A nanobody against a CENP-V/GFA domain protein

The starting design is a nanobody modelled against a CENP-V/GFA domain-containing protein from leotiomyceta. All structures and binding effects here are calculated, not measured.

Target: MSEGGCFCGKVRYSISGEPVTTALCHCLDCRKISGSTYSTNMLVKEDDFKVLSGNAKTISKTADSNKTITSHFCGDCGSTMWRDGPTFPGLKILKVGTLDDVDALAKAKPTVELFAPTRVEWVNEIPGAAQKQTMS

Starting nanobody: QVQLVETGGGLVQAGGSLRLSCAASGNISSIIGMGWFRQAPGKQRELVAAITRSGKTYYADSVKGRFTISRDNTKGSVYLQMNSLKPEDTAVYYCAALAVTPRVGVERYWGRGTQVTVSS

Predicted structure:
Amino acid sequence: MSEGGCFCGKVRYSISGEPVTTALCHCLDCRKISGSTYSTNMLVKEDDFKVLSGNAKTISKTADSNKTITSHFCGDCGSTMWRDGPTFPGLKILKVGTLDDVDALAKAKPTVELFAPTRVEWVNEIPGAAQKQTMS
Amino acid sequence: QVQLVETGGGLVQAGGSLRLSCAASGNISSIIGMGWFRQAPGKQRELVAAITRSGKTYYADSVKGRFTISRDNTKGSVYLQMNSLKPEDTAVYYCAALAVTPRVGVERYWGRGTQVTVSS
């Protein structure tokens, strides 16, 4: 069991079991959400994910094809902790950097890179990771 | 690998009902969620409804209150009950499954689609 939460500590979550996969996402939305070159994500089954305390705020983006994805963030400190949506039923997309384990990122070498053609030029691809054009 | 087969499409008058079924085969234990998408001529494929293994459901606003998704996890089947059908519901309806796979962790599989035509 692993725990994580937002920067200020008001929203806390736990994960049980093994993650489904770890992925980088190079899409433009992830850049805006993370304020970074890409997001580092741990995909977990929703049955393995639990909010321990606090209430995350949400913001959703719905594409023309009803592809709604919802970001869950702390309303006090702004940390985005997980995303979900009906195009990925049964999954929670966790931001690995919000896990408490100081080695979480080192242990979470991505096996897939999403939106690979959008990767910033000065970022190398991860050897051995699947390179995807889009989300899947 | 997962294979999906849709049935239950056809021609129906406005206000009528249809029930779509999707049977999954292969590694059905790997499926963590299923859903229905539709694509009308000249339009993008859009999500209609989705359901998780735990039974949580999602619906597009355009179908909420009229369509009901349900599933049988033991059979790997998902169903879409479509009531109060309108001509704008005319489309090819595709079953989709989200599965855990060794190659990429998560993979989406599609059926071949079934035509639903709603006449006025």

Numbering runs sequentially along each chain, without antibody conventions. The nanobody's framework residues 44 to 47 lie against target S65 and N66. In CDR2, T52, S54 and K56 engage target E46, while A50 and Y58 rest on target P86. CDR1's I32 and CDR3's L98, V100 and V106 cover a hydrophobic patch formed by target V20, F88 and L91, and R108 hydrogen-bonds to the backbone of target T87. Mutations are always in the nanobody, and each variant is built on and compared with the best design so far.

G33M+G105V+R108L is predicted to bind far worse, with no reliable pose. The glycines only graze the target, G33 at P89 and G105 at V20 and T21, and may leave little room for side chains. Leucine also cannot make arginine's hydrogen bond to target T87. Any of these could be responsible.

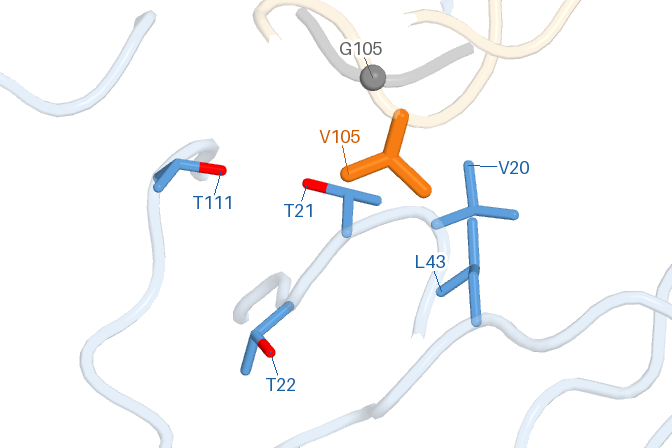
G105V, overlaid on the earlier pose near target V20, T21 and L43, with the old side chain gray, the new one orange and target residues blue. The close-ups each come from a single predicted structure, whose polar contacts are dashed; some don't hold up in repeat predictions, and the text doesn't count them.

I32V+T52S+R103F is computed to be favorable and becomes the best design so far. V32 keeps target L91 and adds K45. S52 holds the hydrogen bond to target E46 with less surrounding contact than threonine. Neither residue at 103 touches the target steadily. The smaller side chains may fit more easily, but no mutation can be credited alone.

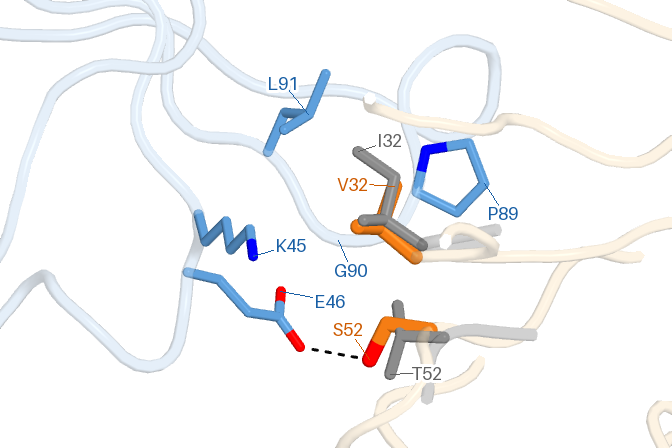
I32V and T52S beside target K45, E46, P89 and L91.

With G33D+M34Q+L98G, predicted binding is much weaker, and no dependable pose emerges. L98G removes the side chain covering target F88 and L91, while the other mutations put polar groups near target P89. Lost hydrophobic packing and a poorly accommodated charge are both plausible causes.

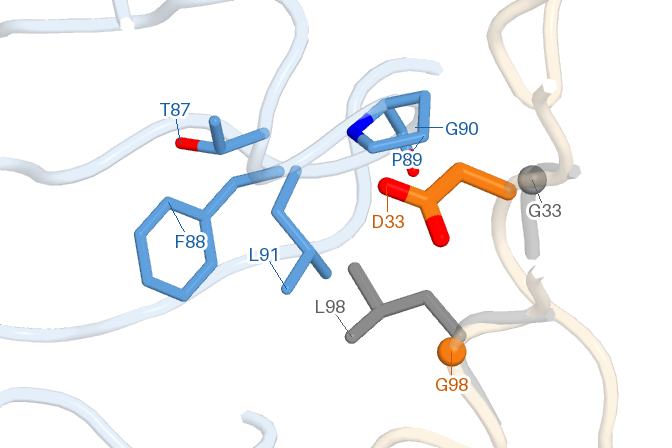
L98G and G33D, overlaid on the earlier pose near target F88, P89 and L91.

V32I+S52T+V100I is predicted to bind far worse and has no convincing pose. Each mutation adds a carbon where the nanobody already meets the target: at K45 and L91, at E46, and at V20, respectively. The starting design accommodates I32 and T52, so suspicion falls on I100 or on the combination.

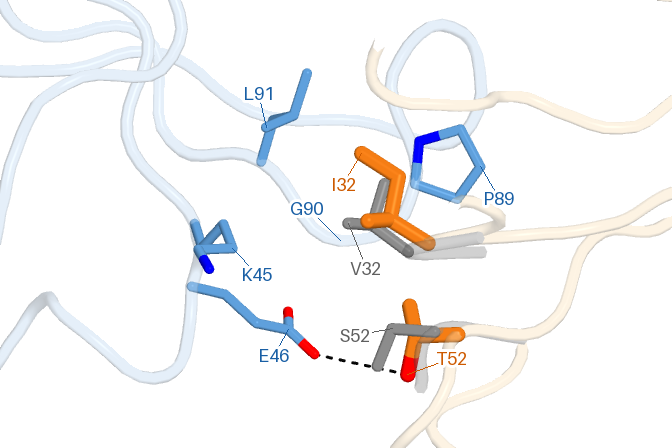
S52T and V32I near target K45, E46 and L91.

V32I+V100I+V106P is computed to be strongly unfavorable. I32 loses target K45, I100 still meets V20, and residue 106 trades L91 for L43. Framework L47 also loses a backbone hydrogen bond to target N66. Proline may distort CDR3, although the two isoleucines, shared with the previous variant, could equally be to blame.

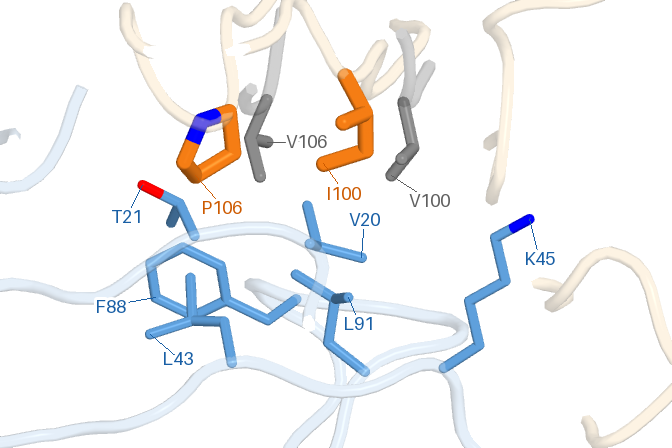
V106P and V100I near target V20, L43 and L91.

Predicted binding is stronger with V104P, which is carried forward. Valine has no steady target contact, whereas P104 packs against target A130 and hydrogen-bonds through its backbone to T21 and T111. Neighboring F103 now reaches target T111 and A130, and V106 gains V20. Proline restricts backbone rotation, so it probably holds CDR3 in a shape that fits this surface.

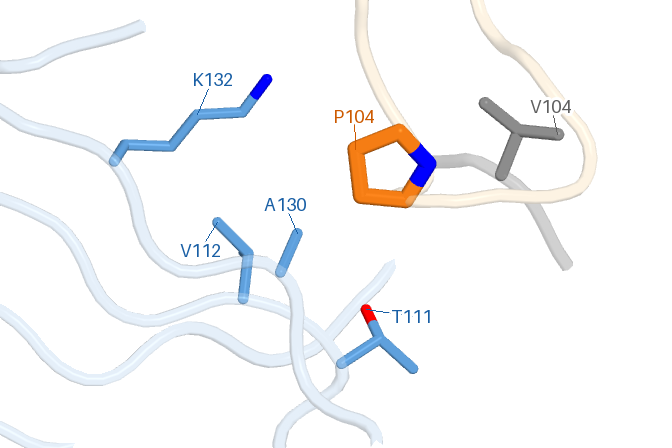
V104P near target T111, V112 and A130, with the old binder overlaid on the new pose.

S52L is computed to be highly unfavorable, leaving no reliable pose. Serine's hydroxyl hydrogen-bonds to target E46, as threonine's does in the starting design. Leucine offers no such group and is bulkier, which suggests that this site needs a small hydrogen-bond donor.

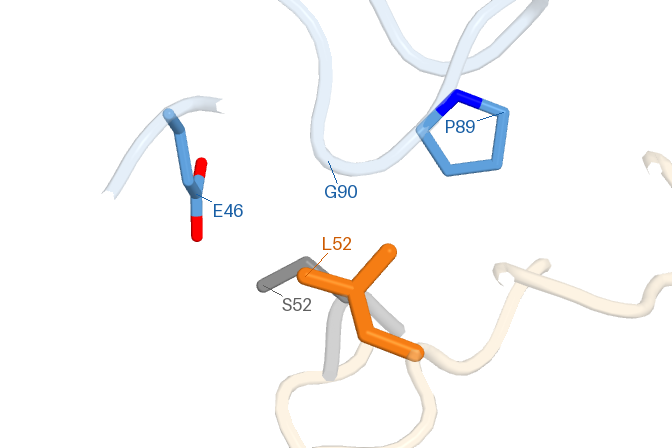
S52L beside target E46, P89 and G90.

S54L leaves predicted binding about the same and is not kept. It also gives up a hydrogen bond to target E46, but leucine finds contacts with target E46 and D47 that may compensate. The same substitution can thus fare very differently at two positions facing one glutamate.

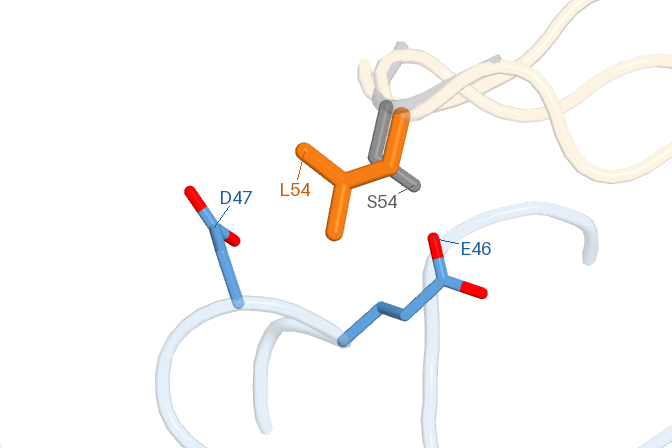
S54L beside target E46 and D47.

Y58W+T101V+V106Y is predicted to bind better and becomes the best design so far. The larger ring of W58 extends from target G85 and P86 to P89. Y106 exchanges target V20 and L91 for T21, L43 and F88, while residue 101 still has no steady contact. Elsewhere, S54 gains a backbone hydrogen bond to target E46 and P104 reaches V112, though some packing by V32, A50 and F103 is lost. The aromatic rings probably cover the nonpolar surface more fully, but their separate contributions are unknown.

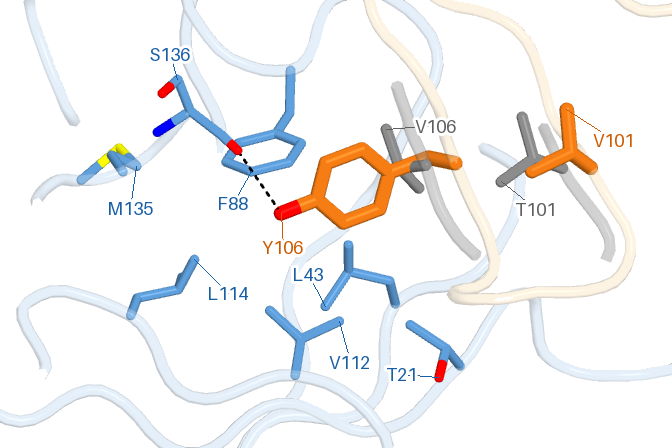
V106Y and T101V with target T21, L43, F88 and V112.

Predicted binding is far weaker for S52T+W58S+R108F. T52 keeps its hydrogen bond to target E46, but S58 retains only P86 of tryptophan's partners. R108 by now hydrogen-bonds to the backbones of target T87 and M135; phenylalanine still lies against F88 and S136 but cannot make those bonds. Y106 picks up a bond to target M135, apparently too little to offset the losses.

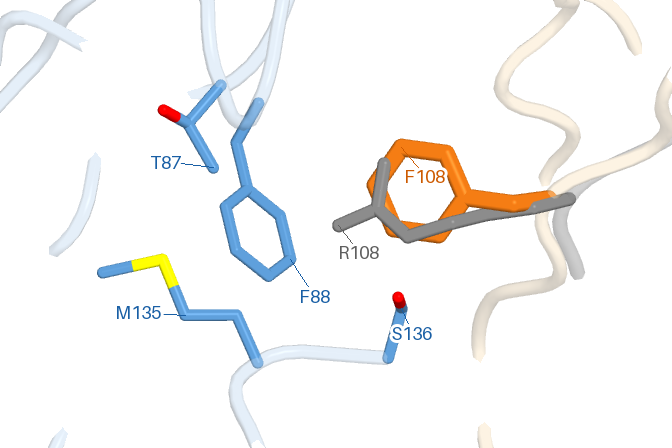
R108F near target T87, F88, M135 and S136.

V32I+W58Y+R108K is computed to be unfavorable. Conservative as the mutations look, I32 loses target G90, Y58 loses P89, and K108 only brushes T87 and S136. Lysine keeps the positive charge but not the hydrogen bonds, suggesting that arginine's reach and flat guanidinium group are what suit this site.

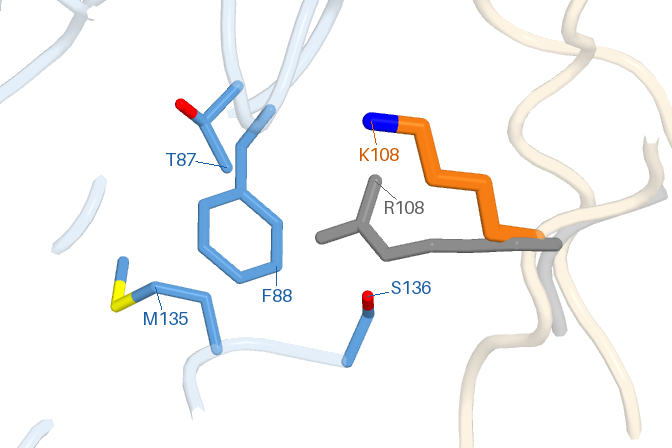
R108K near target T87, F88, M135 and S136.

I51N+S54A+P104L is predicted to bind worse. Residue 51 barely reaches target P89 in either form, and A54 loses serine's hydrogen bonds to target E46. L104 has no steady target contact, and F103 slips off target T111. This fits the idea that proline shapes the loop, though the other mutations may contribute.

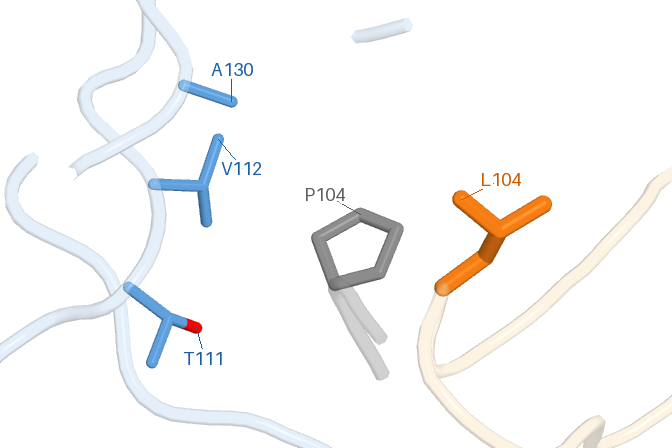
P104L near target T111, V112 and A130.

G33N alone makes predicted binding much weaker, with no trustworthy pose. Glycine's faint contact with target P89 does not explain so large an effect. Since the methionine and aspartate variants also lose their pose, the position probably lacks room for such side chains or needs glycine's backbone freedom.

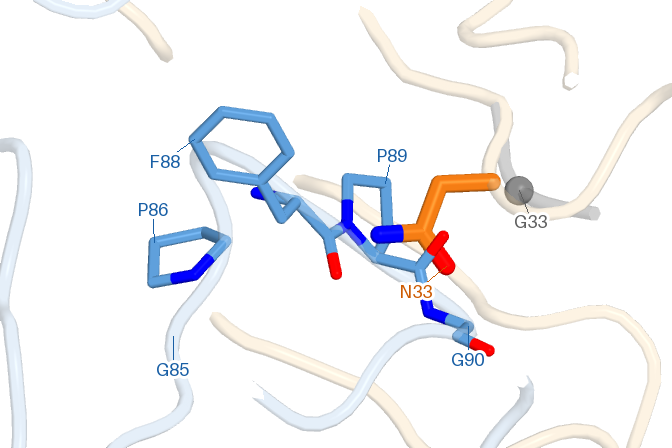
G33N, overlaid on the earlier pose near target P86, F88 and P89.

A50F+W58L+P104Q is computed to be very unfavorable and yields no settled pose. Phenylalanine may crowd target P86, where alanine already fits. Leucine lacks the broad ring that spans target G85, P86 and P89, and glutamine removes proline's restraint near target T111. These effects cannot be separated.

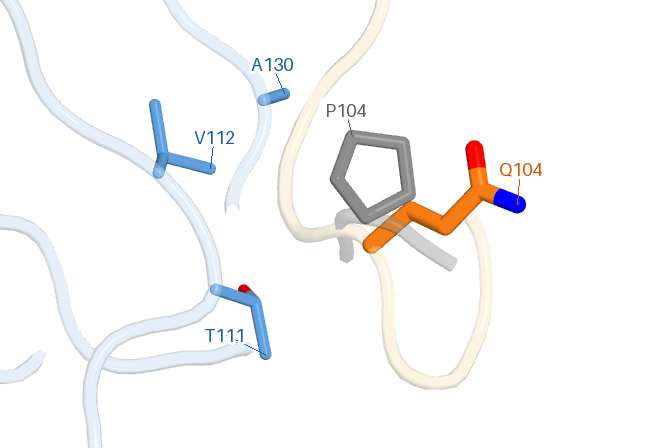
P104Q, overlaid on the earlier pose near target T111, V112 and A130.

R53Y+S54N+K56D is predicted to bind far worse, again without a reliable pose. R53 only skims target E46, while S54 hydrogen-bonds to it. K56 now forms a salt bridge with target D84, although it also lies near the like-charged target K92. Replacing both positive residues and adding an aspartate may set up repulsion with target E46 and D84.

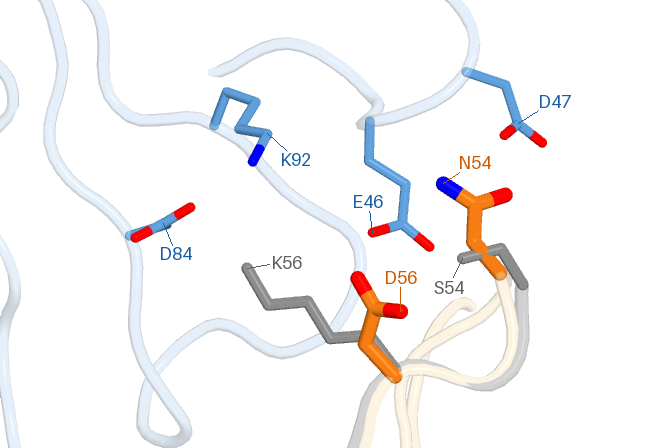
S54N and K56D, overlaid on the earlier pose near target E46, D47, D84 and K92.

For L98F+Y106S+R108T, predicted binding is much weaker and no pose is dependable. Phenylalanine may not fit leucine's place against target F88, P89 and L91. Serine removes the ring covering target T21, L43 and F88, and threonine is probably too short for arginine's bonds. All three mutations disturb the contacts around target F88.

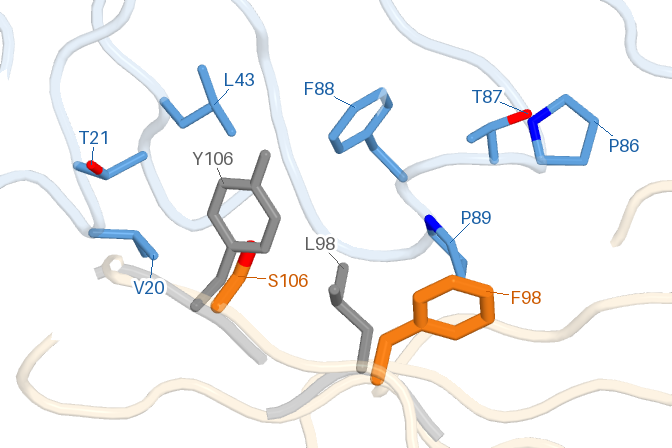
Y106S and L98F near target T21, L43, F88 and P89.

The best design overall carries I32V+T52S+Y58W+T101V+R103F+V104P+V106Y. It is predicted to bind far better than the start, and its interface is modelled with confidence.

Final nanobody: QVQLVETGGGLVQAGGSLRLSCAASGNISSIVGMGWFRQAPGKQRELVAAISRSGKTWYADSVKGRFTISRDNTKGSVYLQMNSLKPEDTAVYYCAALAVVPFPGYERYWGRGTQVTVSS

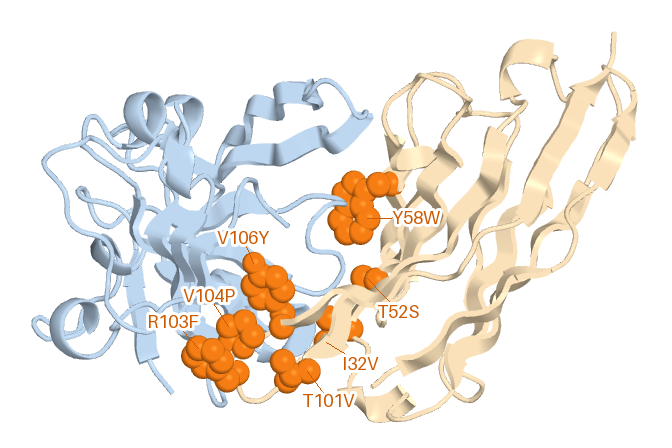
The final complex, with the target pale blue, the nanobody pale orange and side chains that differ from the start as orange spheres.

The predictions favor a binder that covers the target's G85 to L91 loop and the neighboring V20, T21 and L43 with well-fitted nonpolar side chains. That means aromatic rings at nanobody positions 58 and 106, leucine at 98, valine at 32 and 100, and alanine at 50. They also favor arginine at 108 for the backbones of target T87 and M135, lysine at 56 for target D84, and unchanged framework contacts with target S65 and N66. Most of these preferences are inferred from contacts and combined mutations.

Single mutations give firmer guidance. The predictions favor proline at 104 near target T111, glycine at 33, and a small hydroxyl side chain at 52 for target E46, while 54 tolerates leucine. They argue against adding a side chain at 33 or bulk at 52 and, less directly, against shrinking the aromatic rings, replacing R108 or putting a negative charge at 56.